# Designing a minibinder for a YbaB/EbfC family protein

The surface this binder covers runs along a helix near the target's N-terminus, where nonpolar side chains are interspersed with charged ones, and extends to a second patch later in the chain. The target is a YbaB/EbfC DNA-binding family protein from Schaalia georgiae, possibly one domain of it. The binder has 72 residues, forming two helices joined by a loop.

Target sequence: MGTLDDYLQQARDDVLHAQSQAQEVAQYSQRLKRIRQTAIDPTRSVAVTVDASGALLGIETRLAPPAVLAAIVQTYQAARKRANFLLIDEARKSFGDDSRIVRRLEDDLETVDPSRDHRPFQADRYRAERERRRAERESYGY

Starting binder sequence: SLEKLKKQAKEINILIEQIDQIKETLDFLIPDSDGLPRVIRILEDMKDDLQKQKKRLQKVLKKVEAEIKALQ

Every structure and binding effect described here is computed, and none is measured. Each step makes its swaps in the baseline, the best binder so far, and is compared with it. The swaps are discarded unless the step yields a new baseline.

## Step 1: L26->G and L29->R

What happens when two leucines late in the binder's first helix become glycine and arginine?

Prediction: Affinity is lower. Binder L26 rests against target A22, and L29 against target A26. Glycine makes no lasting contact, while arginine forms a backbone hydrogen bond with target S29. The binder shifts, and its L36 loses target S29, L32 and K33. Small alanines on the target probably need nonpolar bulk opposite them.

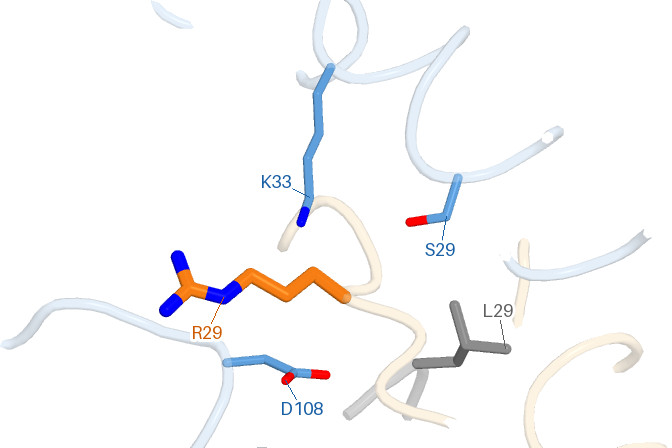
Overlay of L29->R near target S29, K33 and D108, with the old side chain gray, the new one orange and target residues blue, as in all close-ups. Each close-up shows one of several predicted models, with close polar atoms joined by dashes; the discussion ignores those that don't recur across predictions.

## Step 2: I22->M and I40->V

How does the binder fare with a conservative swap in each helix?

Prediction: The computed affinity is lower. Methionine keeps the contacts of I22 with target A18 and Q19, and valine only grazes target D108, where I40 has no stable partner. Elsewhere, binder L26 and V60 lose target A22 and Y7, although D45 gains salt bridges. The local contacts do not explain the drop.

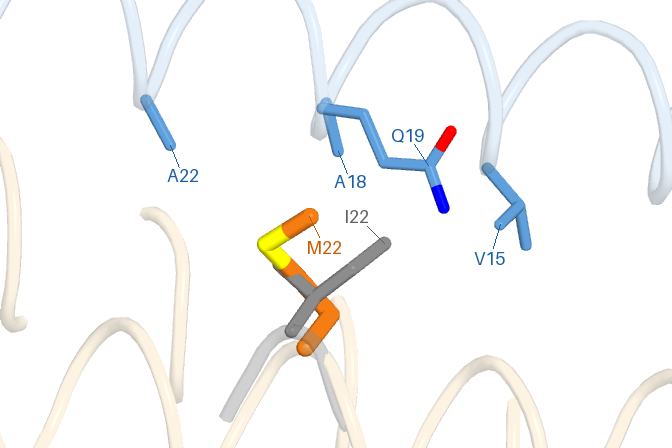
I22->M beside target V15, A18, Q19 and A22.

## Step 3: L29->V, G35->R and P37->D

What follows from three swaps in and around the binder's loop?

Prediction: Affinity is far lower, and the variant cannot be placed reliably on the target. In the baseline, L29 meets target A26, G35 brushes target S53 and P37 lies against target D108. Aspartate could repel D108, and arginine could restrict a flexible turn, but neither effect is isolated.

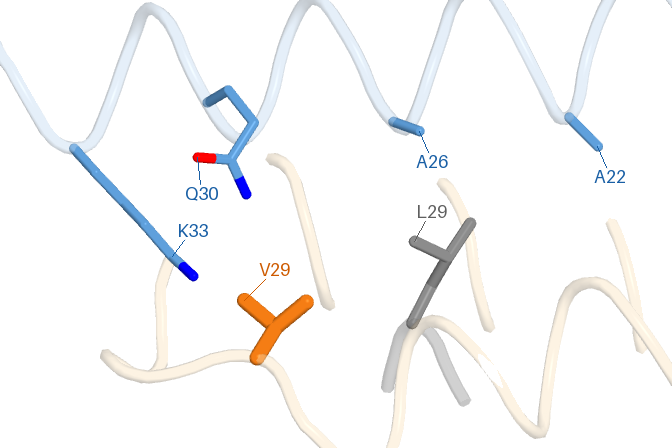
Overlay of L29->V near target A22, A26, Q30 and K33.

## Step 4: L15->M and L29->M

What if two leucines in the first helix become methionines?

Prediction: Modelled affinity is about the same. Binder M15 keeps target R12 and adds A11, while M29 keeps target A26 and adds V25. Binder R41, meanwhile, leaves target R104. Both sites seem to accept another long nonpolar side chain, though the extra contacts bring no clear gain.

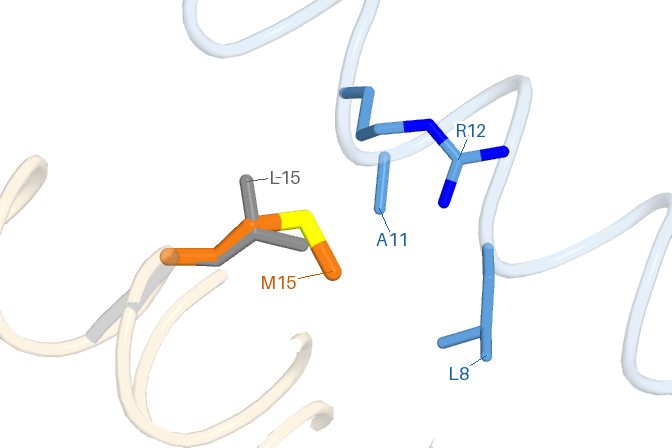
Overlay of L15->M near target L8, A11 and R12.

## Step 5: D34->K and E44->N

What is the effect of replacing two acidic residues, one in the loop and one in the second helix?

Prediction: Affinity is higher, and this variant becomes the baseline. Binder D34 only skims target D107, whereas K34 hydrogen-bonds to the backbone of target E106 and L109 and lies against E110. E44 has no stable partner, but N44 touches target R104 and hydrogen-bonds to D107. Binder R41 also stops crowding the like-charged R104. Trading negative charges for hydrogen-bond donors plausibly suits this acidic patch, though the credit belongs to the pair.

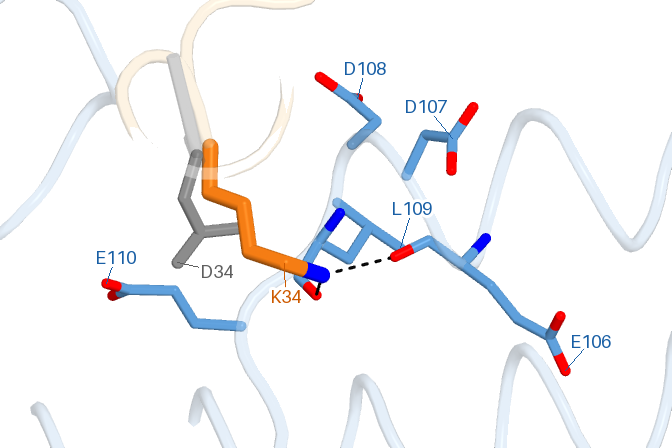
D34->K beside target E106, D107, D108, L109 and E110.

## Step 6: K4->Q and L36->A

How does a neutral residue near the binder's N-terminus combine with a smaller one in the loop?

Prediction: The variant has lower predicted affinity. Glutamine still touches target M1 but loses the salt bridge from K4 to target D5. Binder L36 nestles against target L32 and A52, while alanine hardly reaches L32. Either the lost charge pair or the emptied nonpolar site could be responsible.

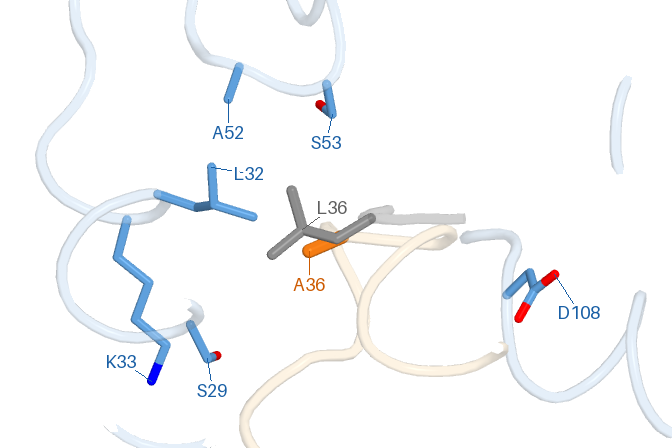
L36->A among target S29, L32, K33, A52, S53 and D108.

## Step 7: K34->P and Q53->K

What happens with a proline in the loop and a lysine midway along the second helix?

Prediction: Computed affinity is far lower, with no dependable binding arrangement. Proline cannot make the hydrogen bonds that K34 donates to the backbone of target E106 and L109, and it constrains the loop. Binder Q53 has only marginal contact with target A11, D14 and V15, so the proline is the likelier cause.

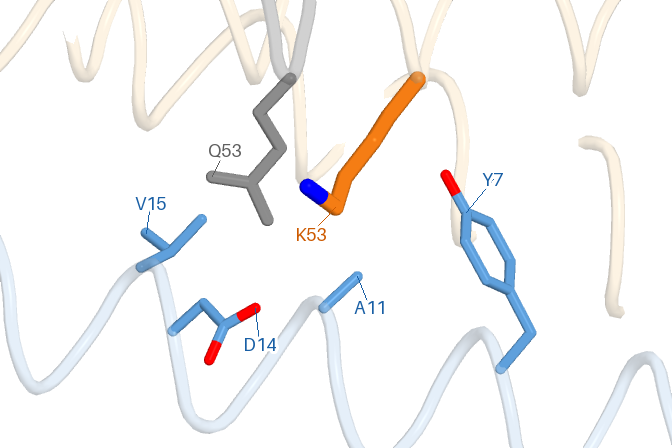
Overlay of Q53->K near target Y7, A11, D14 and V15.

## Step 8: T25->A, P37->H and Q53->K

How does the same lysine fare with alanine in the first helix and histidine at the start of the second?

Prediction: Affinity is far lower, and the binder's position is again uncertain. Neither T25 nor P37 holds a stable target contact in this baseline, and Q53 only brushes the target, so lost contacts offer little explanation. A bulky ring at 37 might disturb the turn.

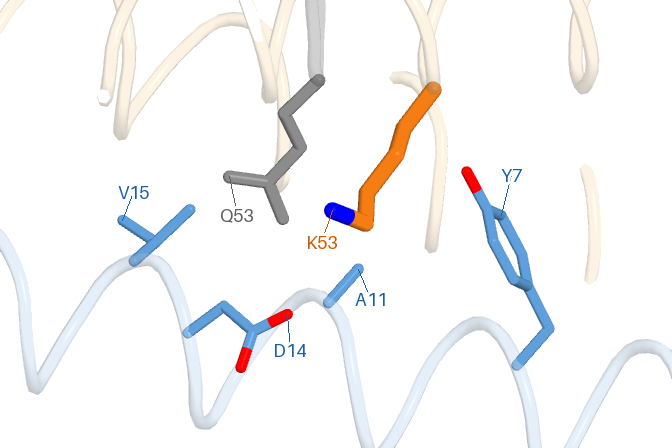
Overlay of Q53->K beside target Y7, A11, D14 and V15.

## Step 9: Q8->A, L36->Q and L57->W

What comes of trimming a first-helix residue, making a loop residue polar and enlarging a second-helix residue?

Prediction: The modelled affinity is far lower. Alanine keeps target L4 but gives up the contact of Q8 with target L8 and its hydrogen bond to D5. Binder Q36 keeps target L32 and hydrogen-bonds to S29, but loses A52. Tryptophan spreads from target Y7 onto L8 and A11, while binder K4 loses its salt bridge. The new contacts apparently fail to offset the losses.

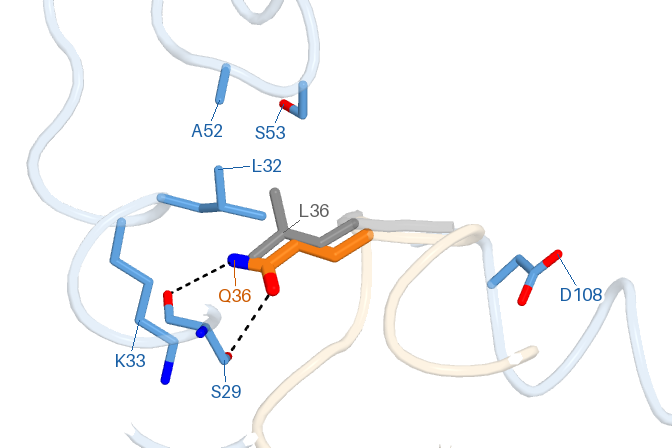
L36->Q among target S29, L32, K33, A52, S53 and D108.

## Step 10: Q8->R and R56->H

What if the first helix gains an arginine and the second loses one?

Prediction: Affinity is essentially unchanged. Binder R8 keeps target L4 and L8 and turns the hydrogen bond with D5 into a salt bridge. H56 touches and hydrogen-bonds to target Y7, which R56 only grazes. However, binder K4 loses its own bridge to D5, and E11 loses close contact with target L8 and R12, so the changes may cancel.

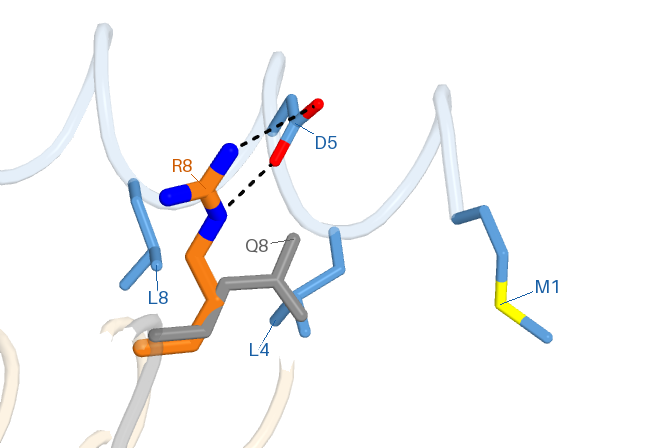
Q8->R beside target M1, L4, D5 and L8.

## Step 11: K4->R and V64->A

What do two modest swaps toward the ends of the binder do?

Prediction: Expected affinity stays about level. Arginine preserves the salt bridge to target D5, though not the contact with M1. Alanine gives up the faint touch of V64 on target L4. These peripheral nonpolar contacts appear to contribute little.

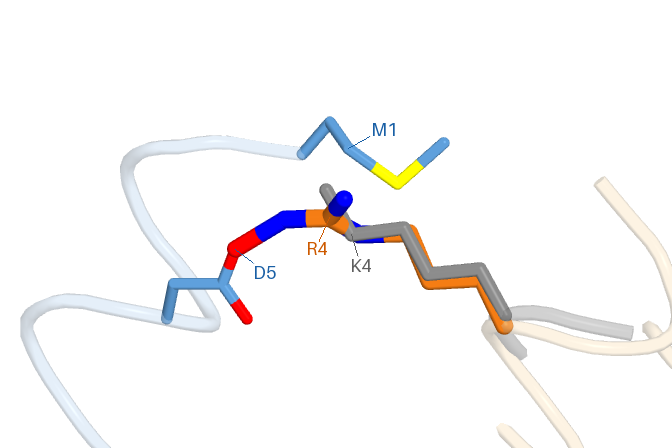
K4->R beside target M1 and D5.

## Step 12: L26->E, I40->L and L57->P

How does the binder respond to glutamate in its first helix, with leucine and proline in its second?

Prediction: Affinity is far lower, and no trustworthy complex emerges. In the baseline, L26 covers target A22, L57 meets target Y7 and I40 skims target D107 and D108. Glutamate would put a charge against a nonpolar spot, and proline tends to break a helix. Either could account for the result.

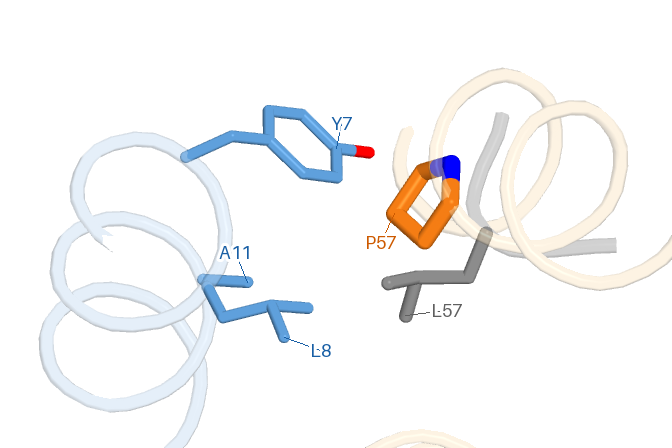
Overlay of L57->P near target Y7, L8 and A11.

## Step 13: Q18->H, K34->N and V60->F

What happens when each helix gains a ring and the loop lysine becomes asparagine?

Prediction: Lower affinity is predicted. Binder H18 keeps target V15 and adds a hydrogen bond to Q19, and F60 keeps target Y7 and adds L4. N34, however, holds none of the lysine's contacts with target E106, L109 and E110. This suggests that length and positive charge matter at 34.

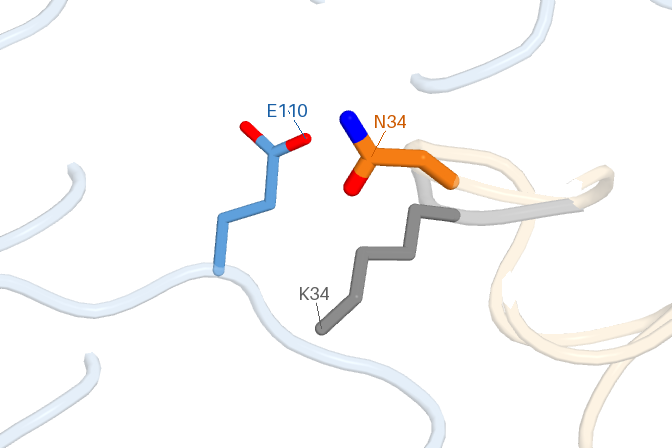
Overlay of K34->N near target E110.

## Step 14: L15->K, I40->L and V64->G

What results from a lysine in the first helix, plus leucine and glycine in the second?

Prediction: Computed affinity is far lower. Lysine keeps the contacts of L15 with target A11 and R12 but loses V15, as does binder I19. L40 settles against target D108, and G64 loses a faint contact with target L4. A positive charge beside R12 is probably unfavorable, unlike the methionine of step 4, and glycine may also loosen the helix.

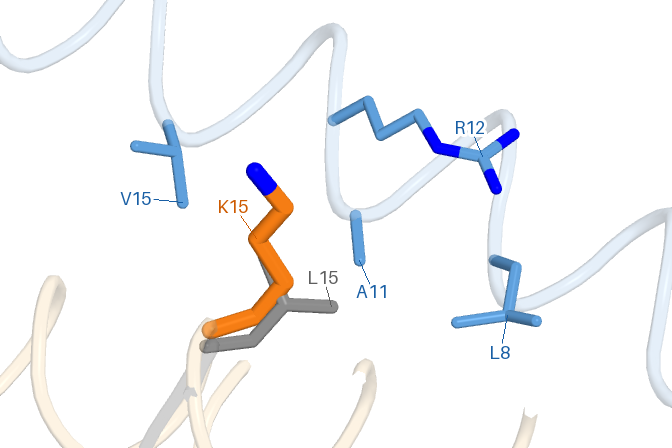
L15->K beside target L8, A11, R12 and V15.

## Step 15: E11->S and Q53->K

What if the first helix loses a negative charge while the second gains a positive one?

Prediction: There is no clear change in predicted affinity. Binder E11 touches target L8 and forms a salt bridge with R12, whereas serine keeps only a hydrogen bond to R12. K53 gains a salt bridge with target D14, so one charge pair may replace another. The lysine is tolerated here, which points to its companion swaps in steps 7 and 8.

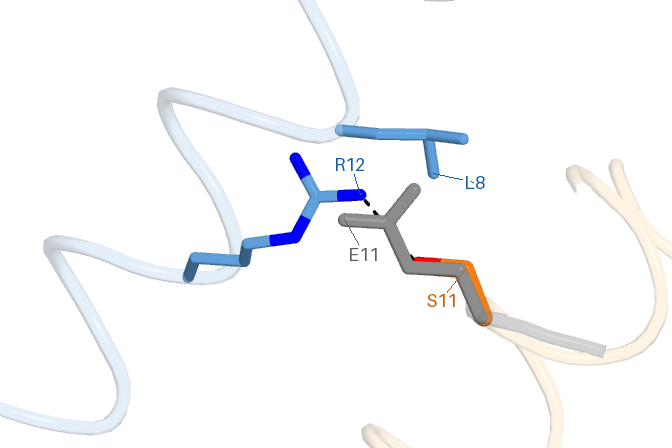
E11->S beside target L8 and R12.

## Step 16: K4->W, Q8->Y and K34->F

How do aromatic side chains fare early in the first helix and in the loop?

Prediction: Affinity is lower. Tryptophan loses the contacts of K4 with target M1 and D5. Tyrosine covers target M1, L4, D5 and L8 and retains the hydrogen bond to D5. Phenylalanine leaves the acidic patch for target L87, and binder D32 loses hydrogen bonds to target Q30 and K33. Added ring surface seems a poor substitute for these polar links.

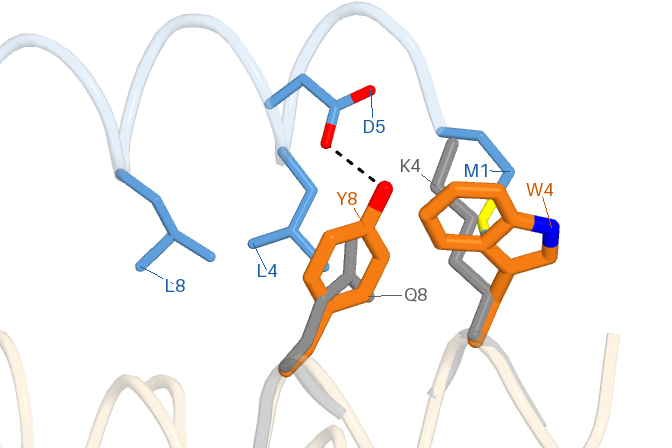
Overlay of Q8->Y and K4->W near target M1, L4, D5 and L8.

## Step 17: K4->E, I40->L and N44->L

What follows from reversing a charge near the N-terminus and placing two leucines in the second helix?

Prediction: Modelled affinity is lower. Binder E4 puts a like charge beside target D5, replacing a salt bridge. L40 rests on target D107 and D108, but L44 loses the asparagine's hydrogen bond to D107 and its contact with R104. Binder R41 again approaches target R104. Repulsion and lost hydrogen bonding are both plausible causes.

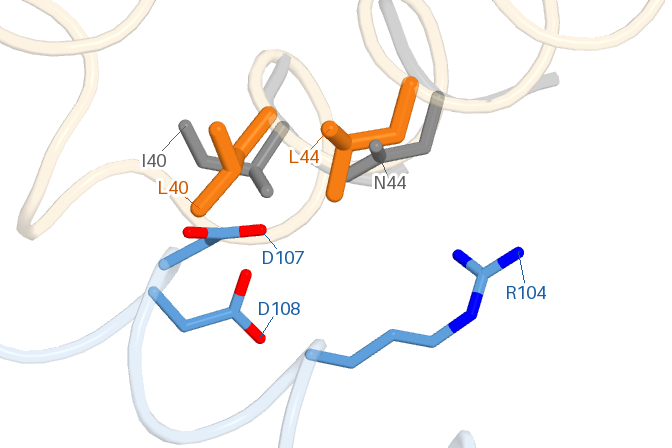
I40->L and N44->L beside target R104, D107 and D108.

## Step 18: Q8->R, P37->S and Q53->K

What happens when each helix gains a positive charge and serine starts the second helix?

Prediction: Affinity is far higher, making this the new baseline. Binder R8 takes over the salt bridge to target D5 from K4 while keeping target L4 and L8. K53 pairs with target D14, which Q53 only brushes. S37 hydrogen-bonds to target D108, where proline has no stable contact, and binder K34 gains a hydrogen bond to the backbone of D107.

The arginine and lysine each appear in a step with unchanged predicted affinity (10 and 15), though with other swaps. The gain may therefore come from the serine or from the combination.

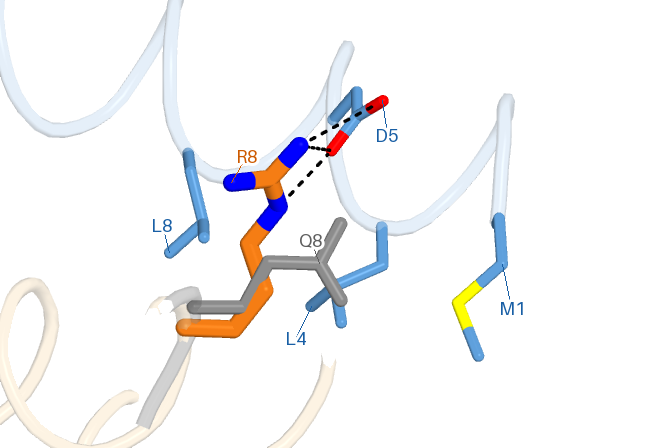
Q8->R beside target M1, L4, D5 and L8.

## Step 19: S37->N and I40->N

What do two asparagines near the start of the second helix do?

Prediction: The computed affinity is far lower. N37 loses the serine's hydrogen bond to target D108 and only skims D108 and L109. N40 trades the contacts of isoleucine with target D107 and D108 for a hydrogen bond to the D107 backbone. Binder K34 and N44 lose backbone hydrogen bonds to target D107 and R104, respectively. This patch seems to need a precise fit as well as polarity.

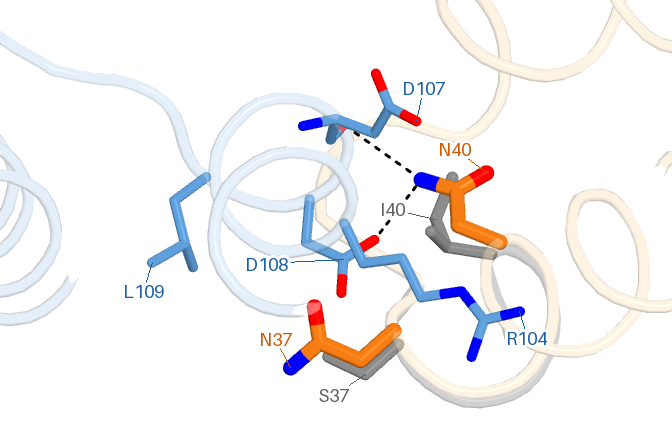
I40->N and S37->N beside target R104, D107, D108 and L109.

## The resulting design

The best design comes from step 18 and carries Q8->R, D34->K, P37->S, E44->N and Q53->K. Its predicted affinity is far higher than that of the starting binder, and its interface is modelled with confidence.

Final binder sequence: SLEKLKKRAKEINILIEQIDQIKETLDFLIPDSKGLSRVIRILNDMKDDLQKKKKRLQKVLKKVEAEIKALQ

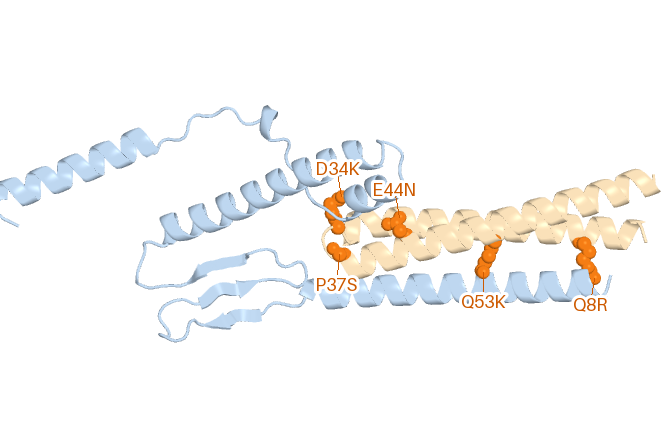
The whole final complex, with the target pale blue, the binder pale orange and side chains that differ from the start as orange spheres.

## What this target wants from a binder

The predictions favor a nonpolar stripe along the target's N-terminal helix. Binder L15, I19, I22, L26 and L29 follow it from target A11 to A26, while V39, I42, L43 and M46 cover target Q21 to S29. Binder L57 and V60 meet target Y7, and L36 sits against target L32 and A52. Methionine is tolerated at 15 and 29.

Beside that stripe, the favored design pairs opposite charges: binder R8 with target D5, E11 with R12, K53 with D14, and D45 and D48 with R104. At the acidic patch from target E106 to E110, it uses a long positive side chain at binder position 34, a small hydroxyl at 37, isoleucine at 40 and a neutral amide at 44.

The predictions argue against shrinking 26 or 36, adding charge to the nonpolar stripe, placing like charges together, putting proline inside a helix and replacing K34. Because every step combines swaps, these preferences are inferences from groups of changes.